Computed effects of substitutions in a nanobody directed at a haloarchaeal DUF952 domain-containing protein

The target was a DUF952 domain-containing protein from Halobacteria; the sequence modelled may be one domain of a longer chain.

Target sequence: MAYIAHILAPADWETFEQTEEYRPASLDEQGFVHCSKLGQIVVVADVAHAHRDEWVLLLLDESRLEAPVRYETNEDGGSSFPHVYGPLTLDAVVDSFDFERDQTGFRLPEGLLNYESVR

The binder was a nanobody (VHH) of 122 residues, and it was the first reference against which substitutions were compared.

Starting nanobody sequence: EVQLQASGGGLVQAGGSLRLSCAASGSTPKFFETAWYRQSPGKERELVAKSYLGRPTYADSVKGRFTISNDAAKNTVDLQMNSLKPEDTAVYYCNAGVNSFEGGRFIERDVWGQGTQVTVSS

The two are predicted to dock like this:
Amino acid sequence: MAYIAHILAPADWETFEQTEEYRPASLDEQGFVHCSKLGQIVVVADVAHAHRDEWVLLLLDESRLEAPVRYETNEDGGSSFPHVYGPLTLDAVVDSFDFERDQTGFRLPEGLLNYESVR
Amino acid sequence: EVQLQASGGGLVQAGGSLRLSCAASGSTPKFFETAWYRQSPGKERELVAKSYLGRPTYADSVKGRFTISNDAAKNTVDLQMNSLKPEDTAVYYCNAGVNSFEGGRFIERDVWGQGTQVTVSS
Repeated sequence: MAYIAHILAPADWETFEQTEEYRPASLDEQGFVHCSKLGQIVVVADVAHAHRDEWVLLLLDESRLEAPVRYETNEDGGSSFPHVYGPLTLDAVVDSFDFERDQTGFRLPEGLLNYESVR
Repeated sequence: EVQLQASGGGLVQAGGSLRLSCAASGSTPKFFETAWYRQSPGKERELVAKSYLGRPTYADSVKGRFTISNDAAKNTVDLQMNSLKPEDTAVYYCNAGVNSFEGGRFIERDVWGQGTQVTVSS
């Protein structure tokens, strides 16, 4: 059982909850949805999500995704990231968390500690 | 470059307590995993405590006596050692898994600190 994560704007999460399907621009432009391993969440947020203070963090069960998941590097010599080659579906969402930046940066939500680590 | 520094060791009587700290220098890293190891002379280094995304685990020999925790004010990972025994005498090392963004790339590193001596007298 493997958990992966996705960060999205609150308005996009509201739409996802209503339509039960999530198709971000990256799916059309690159062919996949950008996700993170749990240990990568904070560094990705600090680098790519610091322009807003308020986000939603989705915890996804990889085994519930119908789309293929591939662990790929974005740049030569960098860490690999889970890429989901298809839309996210609501049944793969195990939990959602408010995900906010404060003066010290982003921090993992406390509720995430209730889930077992992935390898 | 991220470097770790373990501190807080010293001489203490059996039954006493010490608190070790592991601090990072350089960039402001976000650790996804931290650990404390120890090594006595003539023995192999052994895992004492580990925290993965804040979830702690402990070696059987220290369960109930040692606690790994974060100190957010100091940006350190600490090891509180209570009810110390002479067999806890060792050099203690901290270790961390770090995700960073450097040179336009996300990099995962396994980093070690220099050790700090803990001596428990009978």

Both chains are numbered sequentially, so nanobody positions may differ from those of antibody numbering schemes. The target site centred on a helix carrying Leu38, Gly39, Gln40, Val42, Val43, Val44, Asp46 and Val47, with Phe81 on a neighbouring strand. The valines and Phe81 formed a greasy patch. A loop from Glu75 to Ser79 bordered it with acidic side chains and exposed backbone, while Leu108, Leu113 and Glu116 lay in a further region that mixed greasy and charged groups. In the starting model, CDR3 of the nanobody covered the valine patch, and CDR1 and CDR2 reached the helix and the Leu108 to Glu116 region. All structures and outcomes given here are predictions of a structural model; they are plausible, but none has been tested by experiment.

The first design combined F32L in CDR1 with E108Y in CDR3. In the reference, nanobody Phe32 lay against target Gly39, and the backbone of nanobody Glu108 hydrogen-bonded to target Ser79. The pair was predicted to be strongly damaging, and the reference was kept. The model gave no dependable placement for either new side chain, so the contacts could not explain the result or divide it between the two substitutions.

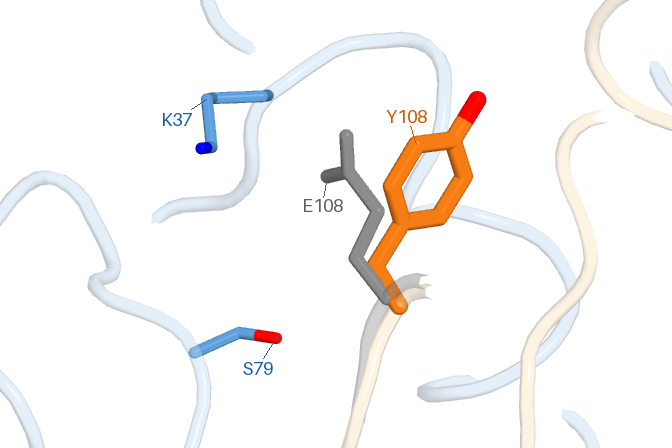
Close-up of E108Y laid onto the earlier design's pose, with the old side chain in gray, the new one in orange and target residues Lys37 and Ser79 in blue. Only one of the repeated predictions is pictured each time, with dashes for its possible hydrogen bonds; the text follows the consensus of the predictions, so the two can differ.

The next design carried K30Y in CDR1. Nanobody Lys30 had rested on target Val42, formed a salt bridge with target Asp46 and hydrogen-bonded through its side chain to the backbone of target Phe106. The substitution was predicted to be advantageous, and K30Y was carried into the reference. Tyr30 kept the contact with Val42 but had neither polar link. An aromatic ring probably suited the greasy valine better than a charged chain did, by enough to offset those losses.

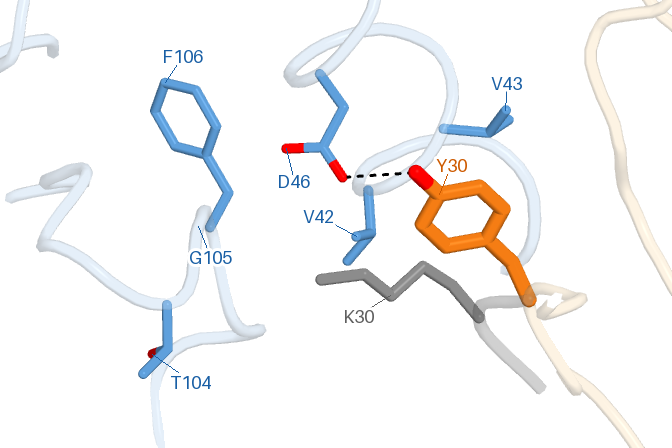
Close-up of K30Y, with target residues Val42, Val43, Asp46, Thr104, Gly105 and Phe106.

G97D and N99T, both in CDR3, were then introduced together. Gly97 had no lasting contact with the target, whereas the side chain of nanobody Asn99 hydrogen-bonded to the backbone of target Gly39 and also touched target Val43. This design scored below the reference, which was retained. Thr99 preserved both contacts, Asp97 made none that lasted, and nanobody Glu108 gained a hydrogen bond to target Gln40 and a contact with target Ser79. The listed contacts therefore did not account for the predicted loss, and the pair did not show which substitution caused it.

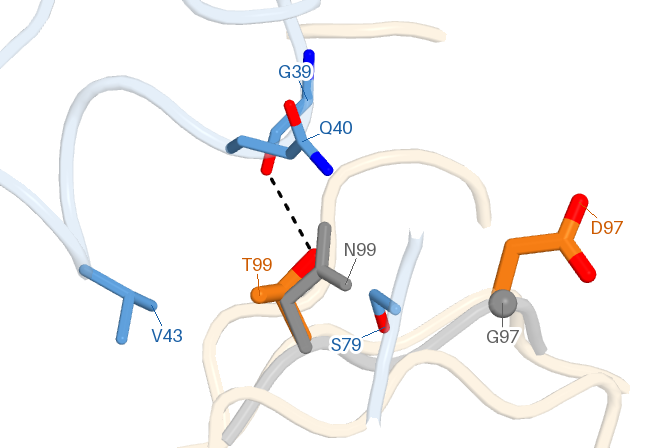
Close-up of N99T and G97D, with target residues Gly39, Gln40, Val43 and Ser79.

F32L was next examined alone. Nanobody Phe32 still lay against target Gly39 in the reference. The modelled interaction became weaker, and Phe32 was kept. Leu32 also met Gly39, but the neighbouring nanobody Leu53 no longer touched target Leu38. Loss of the flat aromatic ring may have contributed.

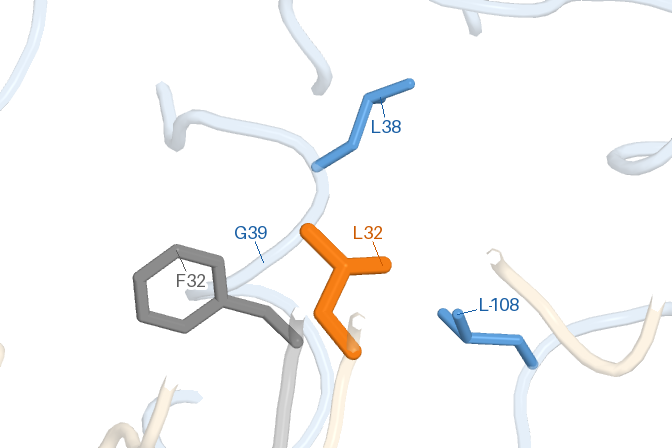
Close-up of F32L, with target residues Leu38, Gly39 and Leu108.

Another design joined E33V in CDR1 to F101Y in CDR3. Glu33 had no steady contact with the target, and nanobody Phe101 sat against target Val47. Together the substitutions were predicted to be advantageous, and both entered the reference. Val33 still made no steady contact, and Tyr101 still met Val47. The contacts were thus silent on the source of the gain, which could not be assigned to either change.

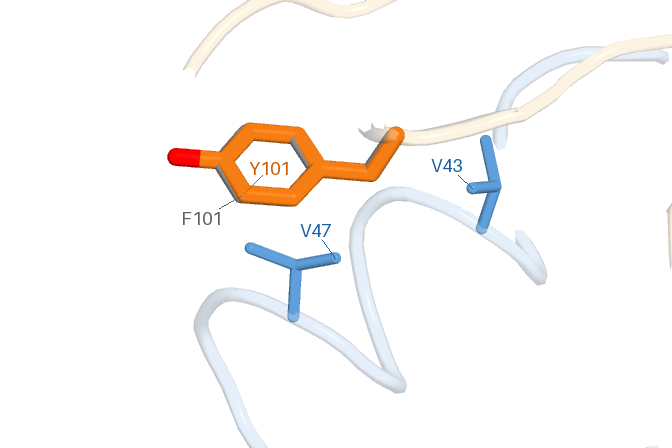
Close-up of F101Y, with target residues Val43 and Val47.

N99T was then tested by itself. In the updated reference, the side chain of nanobody Asn99 hydrogen-bonded to the backbone of target Gly39. The design was predicted to bind less well than the reference, so asparagine stayed. Thr99 retained that hydrogen bond and added a contact with target Val43. Nearby, nanobody Arg105 shifted its contact from target Glu75 to Asp76, and nanobody Glu108 gained a hydrogen bond to target Gln40. Nothing in these contacts explained the loss, but here it followed from N99T alone.

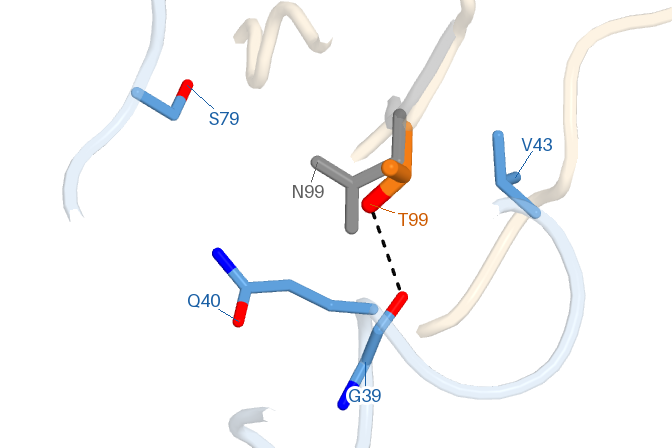
Close-up of N99T, with target residues Gly39, Gln40, Val43 and Ser79.

Three CDR3 substitutions, Y101V, G104V and R105E, were combined next. Nanobody Tyr101 had lain against target Val47, Gly104 had only a marginal contact with target Glu75, and Arg105 had touched Glu75 while its side chain hydrogen-bonded to the backbone of target Asp76. The combination was predicted to be severely damaging, and the reference stood. None of the new side chains could be placed reliably. R105E would have put a negative charge near acidic Glu75 and Asp76, a likely source of repulsion, although the share of each substitution remained unknown.

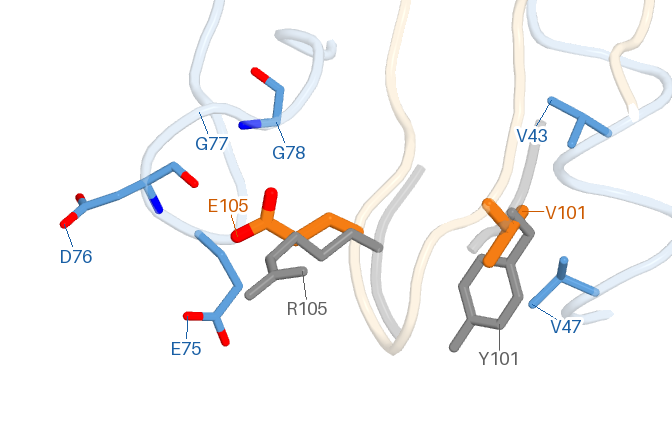
Close-up of R105E and Y101V, with target residues Val43, Val47, Glu75, Asp76, Gly77 and Gly78.

L53F changed a CDR2 residue that had nestled against target Leu38 and Leu108. It scored below the reference and was not adopted. Phe53 nevertheless touched more of the target: Leu38, Gly39, Leu108, Leu113 and Glu116. Nanobody Tyr52 gained a contact with Glu116 but lost the hydrogen bond from its side chain to the backbone of target Arg119. The bulkier ring may have disturbed its neighbour, so that broader contact brought no predicted benefit.

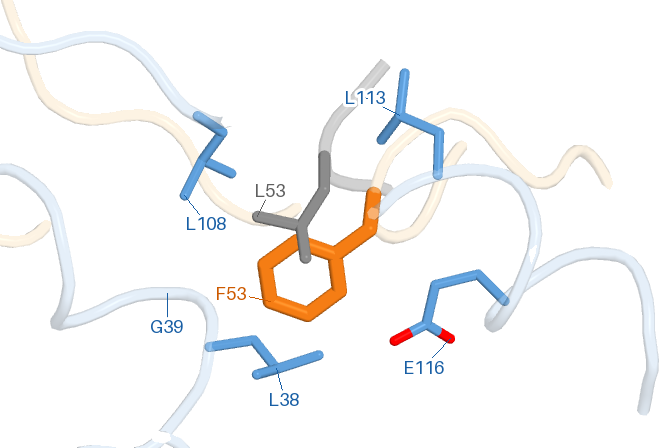
Close-up of L53F, with target residues Leu38, Gly39, Leu108, Leu113 and Glu116.

The following design contained F32Y, Y52K and Y101G, one substitution in each CDR. The residues replaced were Phe32, against target Gly39; Tyr52, whose side chain hydrogen-bonded to the backbone of target Arg119; and Tyr101, against target Val47. A much weaker interaction was modelled, and the reference did not change. The new contacts could not be read with confidence. Y101G removed the whole side chain facing Val47, which may have mattered, but the three effects could not be separated.

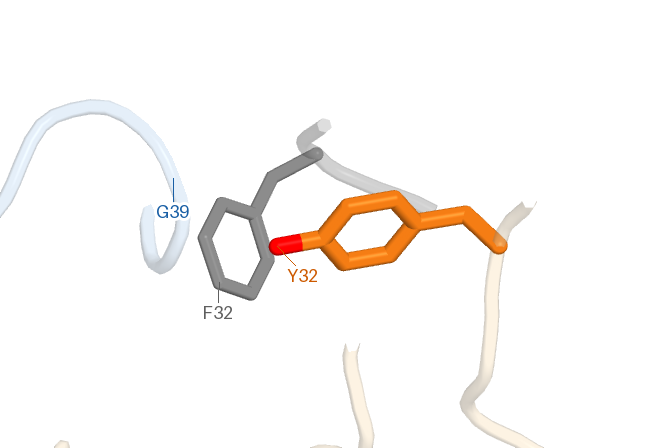
Close-up of F32Y laid onto the earlier design's pose, with target residue Gly39.

R105Q and F106N altered adjacent CDR3 positions. Nanobody Arg105 touched target Glu75 and hydrogen-bonded through its side chain to the backbone of Asp76. Nanobody Phe106 filled the patch formed by target Val43, Val44, Val47 and Phe81, while its backbone hydrogen-bonded to target Glu75 and Ser79. The design fell far below the reference in the predictions and was set aside. Neither new side chain had a trustworthy placement, but a small polar asparagine was probably a poor replacement for phenylalanine among greasy residues.

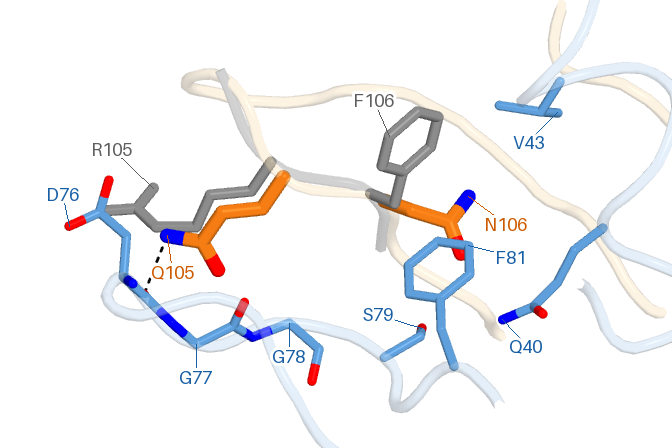
Close-up of F106N and R105Q, with target residues Gln40, Val43, Asp76, Gly77, Gly78, Ser79 and Phe81.

R105Q was also made alone, in the same reference, where Arg105 had the contacts just described. It was predicted to be tolerated, with essentially no change, and arginine was retained. Gln105 kept the side-chain hydrogen bond to the backbone of Asp76 and touched Asp76 instead of Glu75. A neutral polar side chain could apparently serve here. The comparison also suggested that F106N was behind most of the preceding loss.

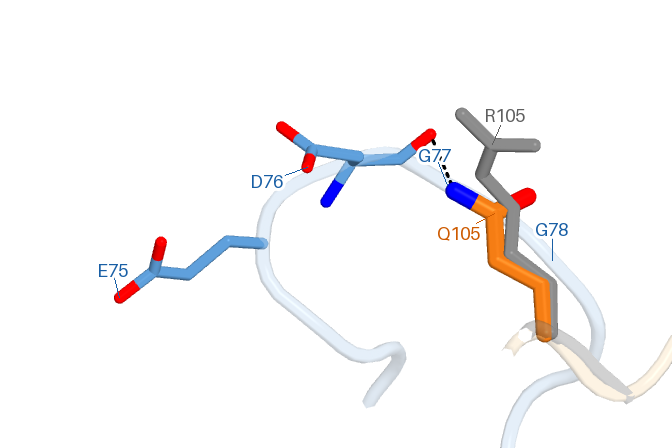
Close-up of R105Q, with target residues Glu75, Asp76, Gly77 and Gly78.

P29V, F31L and F32Y were introduced together in CDR1. Pro29 and Phe31 had no steady contact with the target, and Phe32 lay against Gly39. The trio was predicted to be strongly advantageous, and all three substitutions joined the reference. Val29 made slight contact with target Val43, Leu31 remained without a steady partner, and Tyr32 still met Gly39. In addition, nanobody Tyr30 reached target Leu108 and nanobody Asn99 reached target Gln40. These modest additions might have helped, but they hardly explained so large a gain, and no single substitution could be credited.

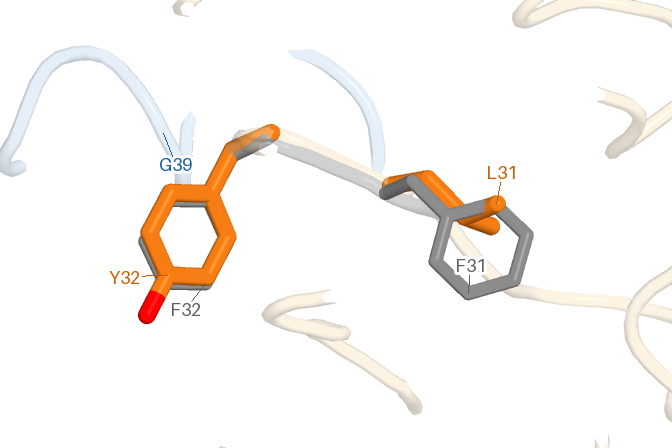
Close-up of F32Y and F31L, with target residue Gly39.

Y30R and Y101F were paired next. Nanobody Tyr30 now touched target Val42 and Leu108, and Tyr101 touched Val47. The pair was predicted to be strongly damaging, and the reference was unchanged. Arg30 met Val42 and Val43 and formed a salt bridge with target Asp46, but no longer reached Leu108; Phe101 kept Val47, and nanobody Asn99 gained Val43. The new salt bridge evidently did not rescue the modelled interaction, though the two substitutions were not separated.

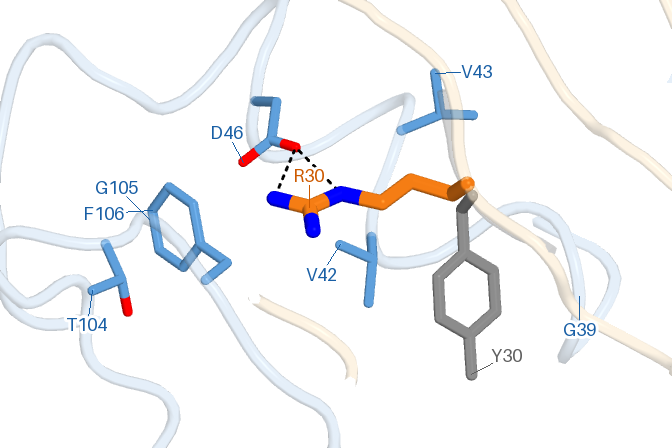
Close-up of Y30R, with target residues Gly39, Val42, Val43, Asp46, Thr104, Gly105 and Phe106.

V29Y, Y30K and R55L formed the next combination. Val29 had grazed target Val43, Tyr30 had touched Val42 and Leu108, and nanobody Arg55 in CDR2 had paired with target Glu116 in a salt bridge while its side chain hydrogen-bonded to the backbone of Leu113. The design scored far below the reference, which was kept. Tyr29 found no steady contact, Lys30 held only Val42, and Leu55 merely touched Glu116; nanobody Glu108 gained a contact with target Ser79. Uncharged Leu55 could not replace the salt bridge, a plausible part of the loss, but the combination left its weight uncertain.

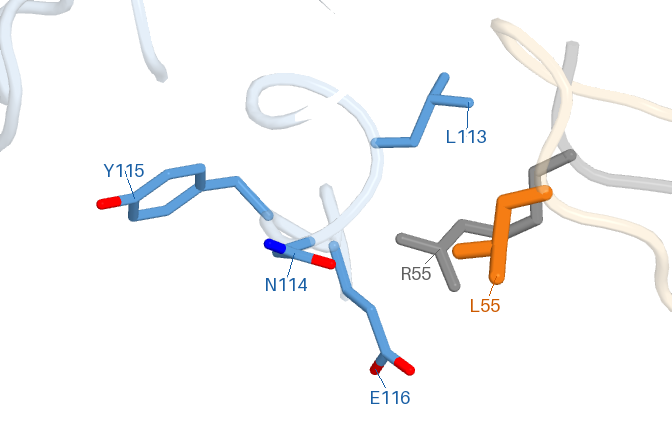
Close-up of R55L, with target residues Leu113, Asn114, Tyr115 and Glu116.

Y30K and Y32F were then combined in CDR1. Tyr30 had touched target Val42 and Leu108, and Tyr32 had lain against Gly39. A much weaker interaction was again predicted, and neither substitution was adopted. Lys30 kept Val42 but lost Leu108, whereas Phe32 kept Gly39. Nanobody Asn99 gained Val43, and the backbone of Glu108 hydrogen-bonded to Ser79. Losing the aromatic ring at position 30 may have contributed, but the effect of Y32F could not be isolated.

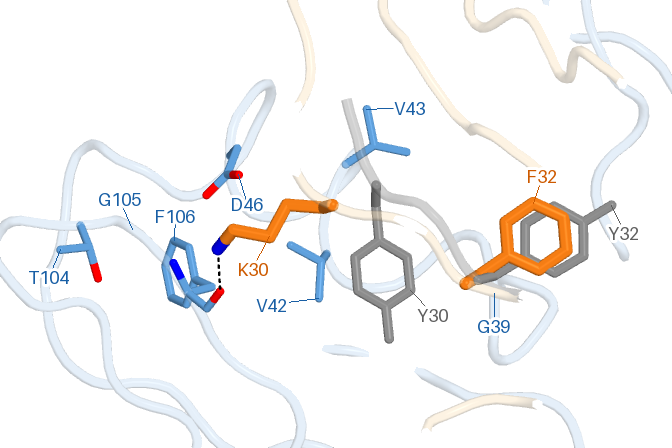
Close-up of Y30K and Y32F, with target residues Gly39, Val42, Val43, Asp46, Thr104, Gly105 and Phe106.

The best design overall was therefore the reference carrying P29V, K30Y, F31L, F32Y, E33V and F101Y, which was predicted to be far better than the starting nanobody.

Final nanobody sequence: EVQLQASGGGLVQAGGSLRLSCAASGSTVYLYVTAWYRQSPGKERELVAKSYLGRPTYADSVKGRFTISNDAAKNTVDLQMNSLKPEDTAVYYCNAGVNSYEGGRFIERDVWGQGTQVTVSS

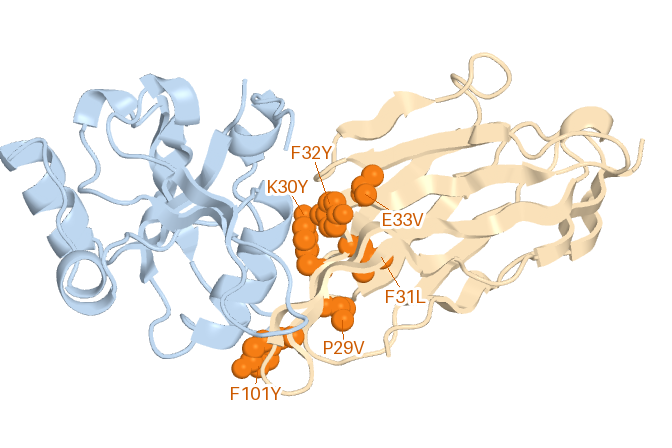
The whole final complex, with the target in pale blue, the binder in pale orange and the side chains that differ from the start as orange spheres.

Taken together, the predictions favored a binder that covers the valine patch with greasy and aromatic side chains and meets the rim with selected polar ones. Phe106 appeared central, filling the space among target Val43, Val44, Val47 and Phe81; a small polar residue there is best avoided. At position 30, tyrosine was favored over lysine in a direct comparison, and the designs that returned to lysine or arginine also fared badly, though always with other changes. At position 32, an aromatic residue was favored over leucine; tyrosine belonged to the best design, but its advantage over phenylalanine was not isolated. Tyrosine at 101, against Val47, was likewise present only in combinations.

Leucine at 53 was preferred to the larger phenylalanine beside Leu38 and Leu108, and asparagine at 99 to threonine beside Gly39, for reasons the contacts did not reveal. Position 105 accepted arginine or glutamine, both able to hydrogen-bond to the backbone of Asp76; glutamate is a doubtful choice beside the acidic loop. Arg55 seems worth keeping for its salt bridge with Glu116, although its replacement was tested only alongside other substitutions. More contacts, or an added salt bridge, did not reliably mean a better predicted binder.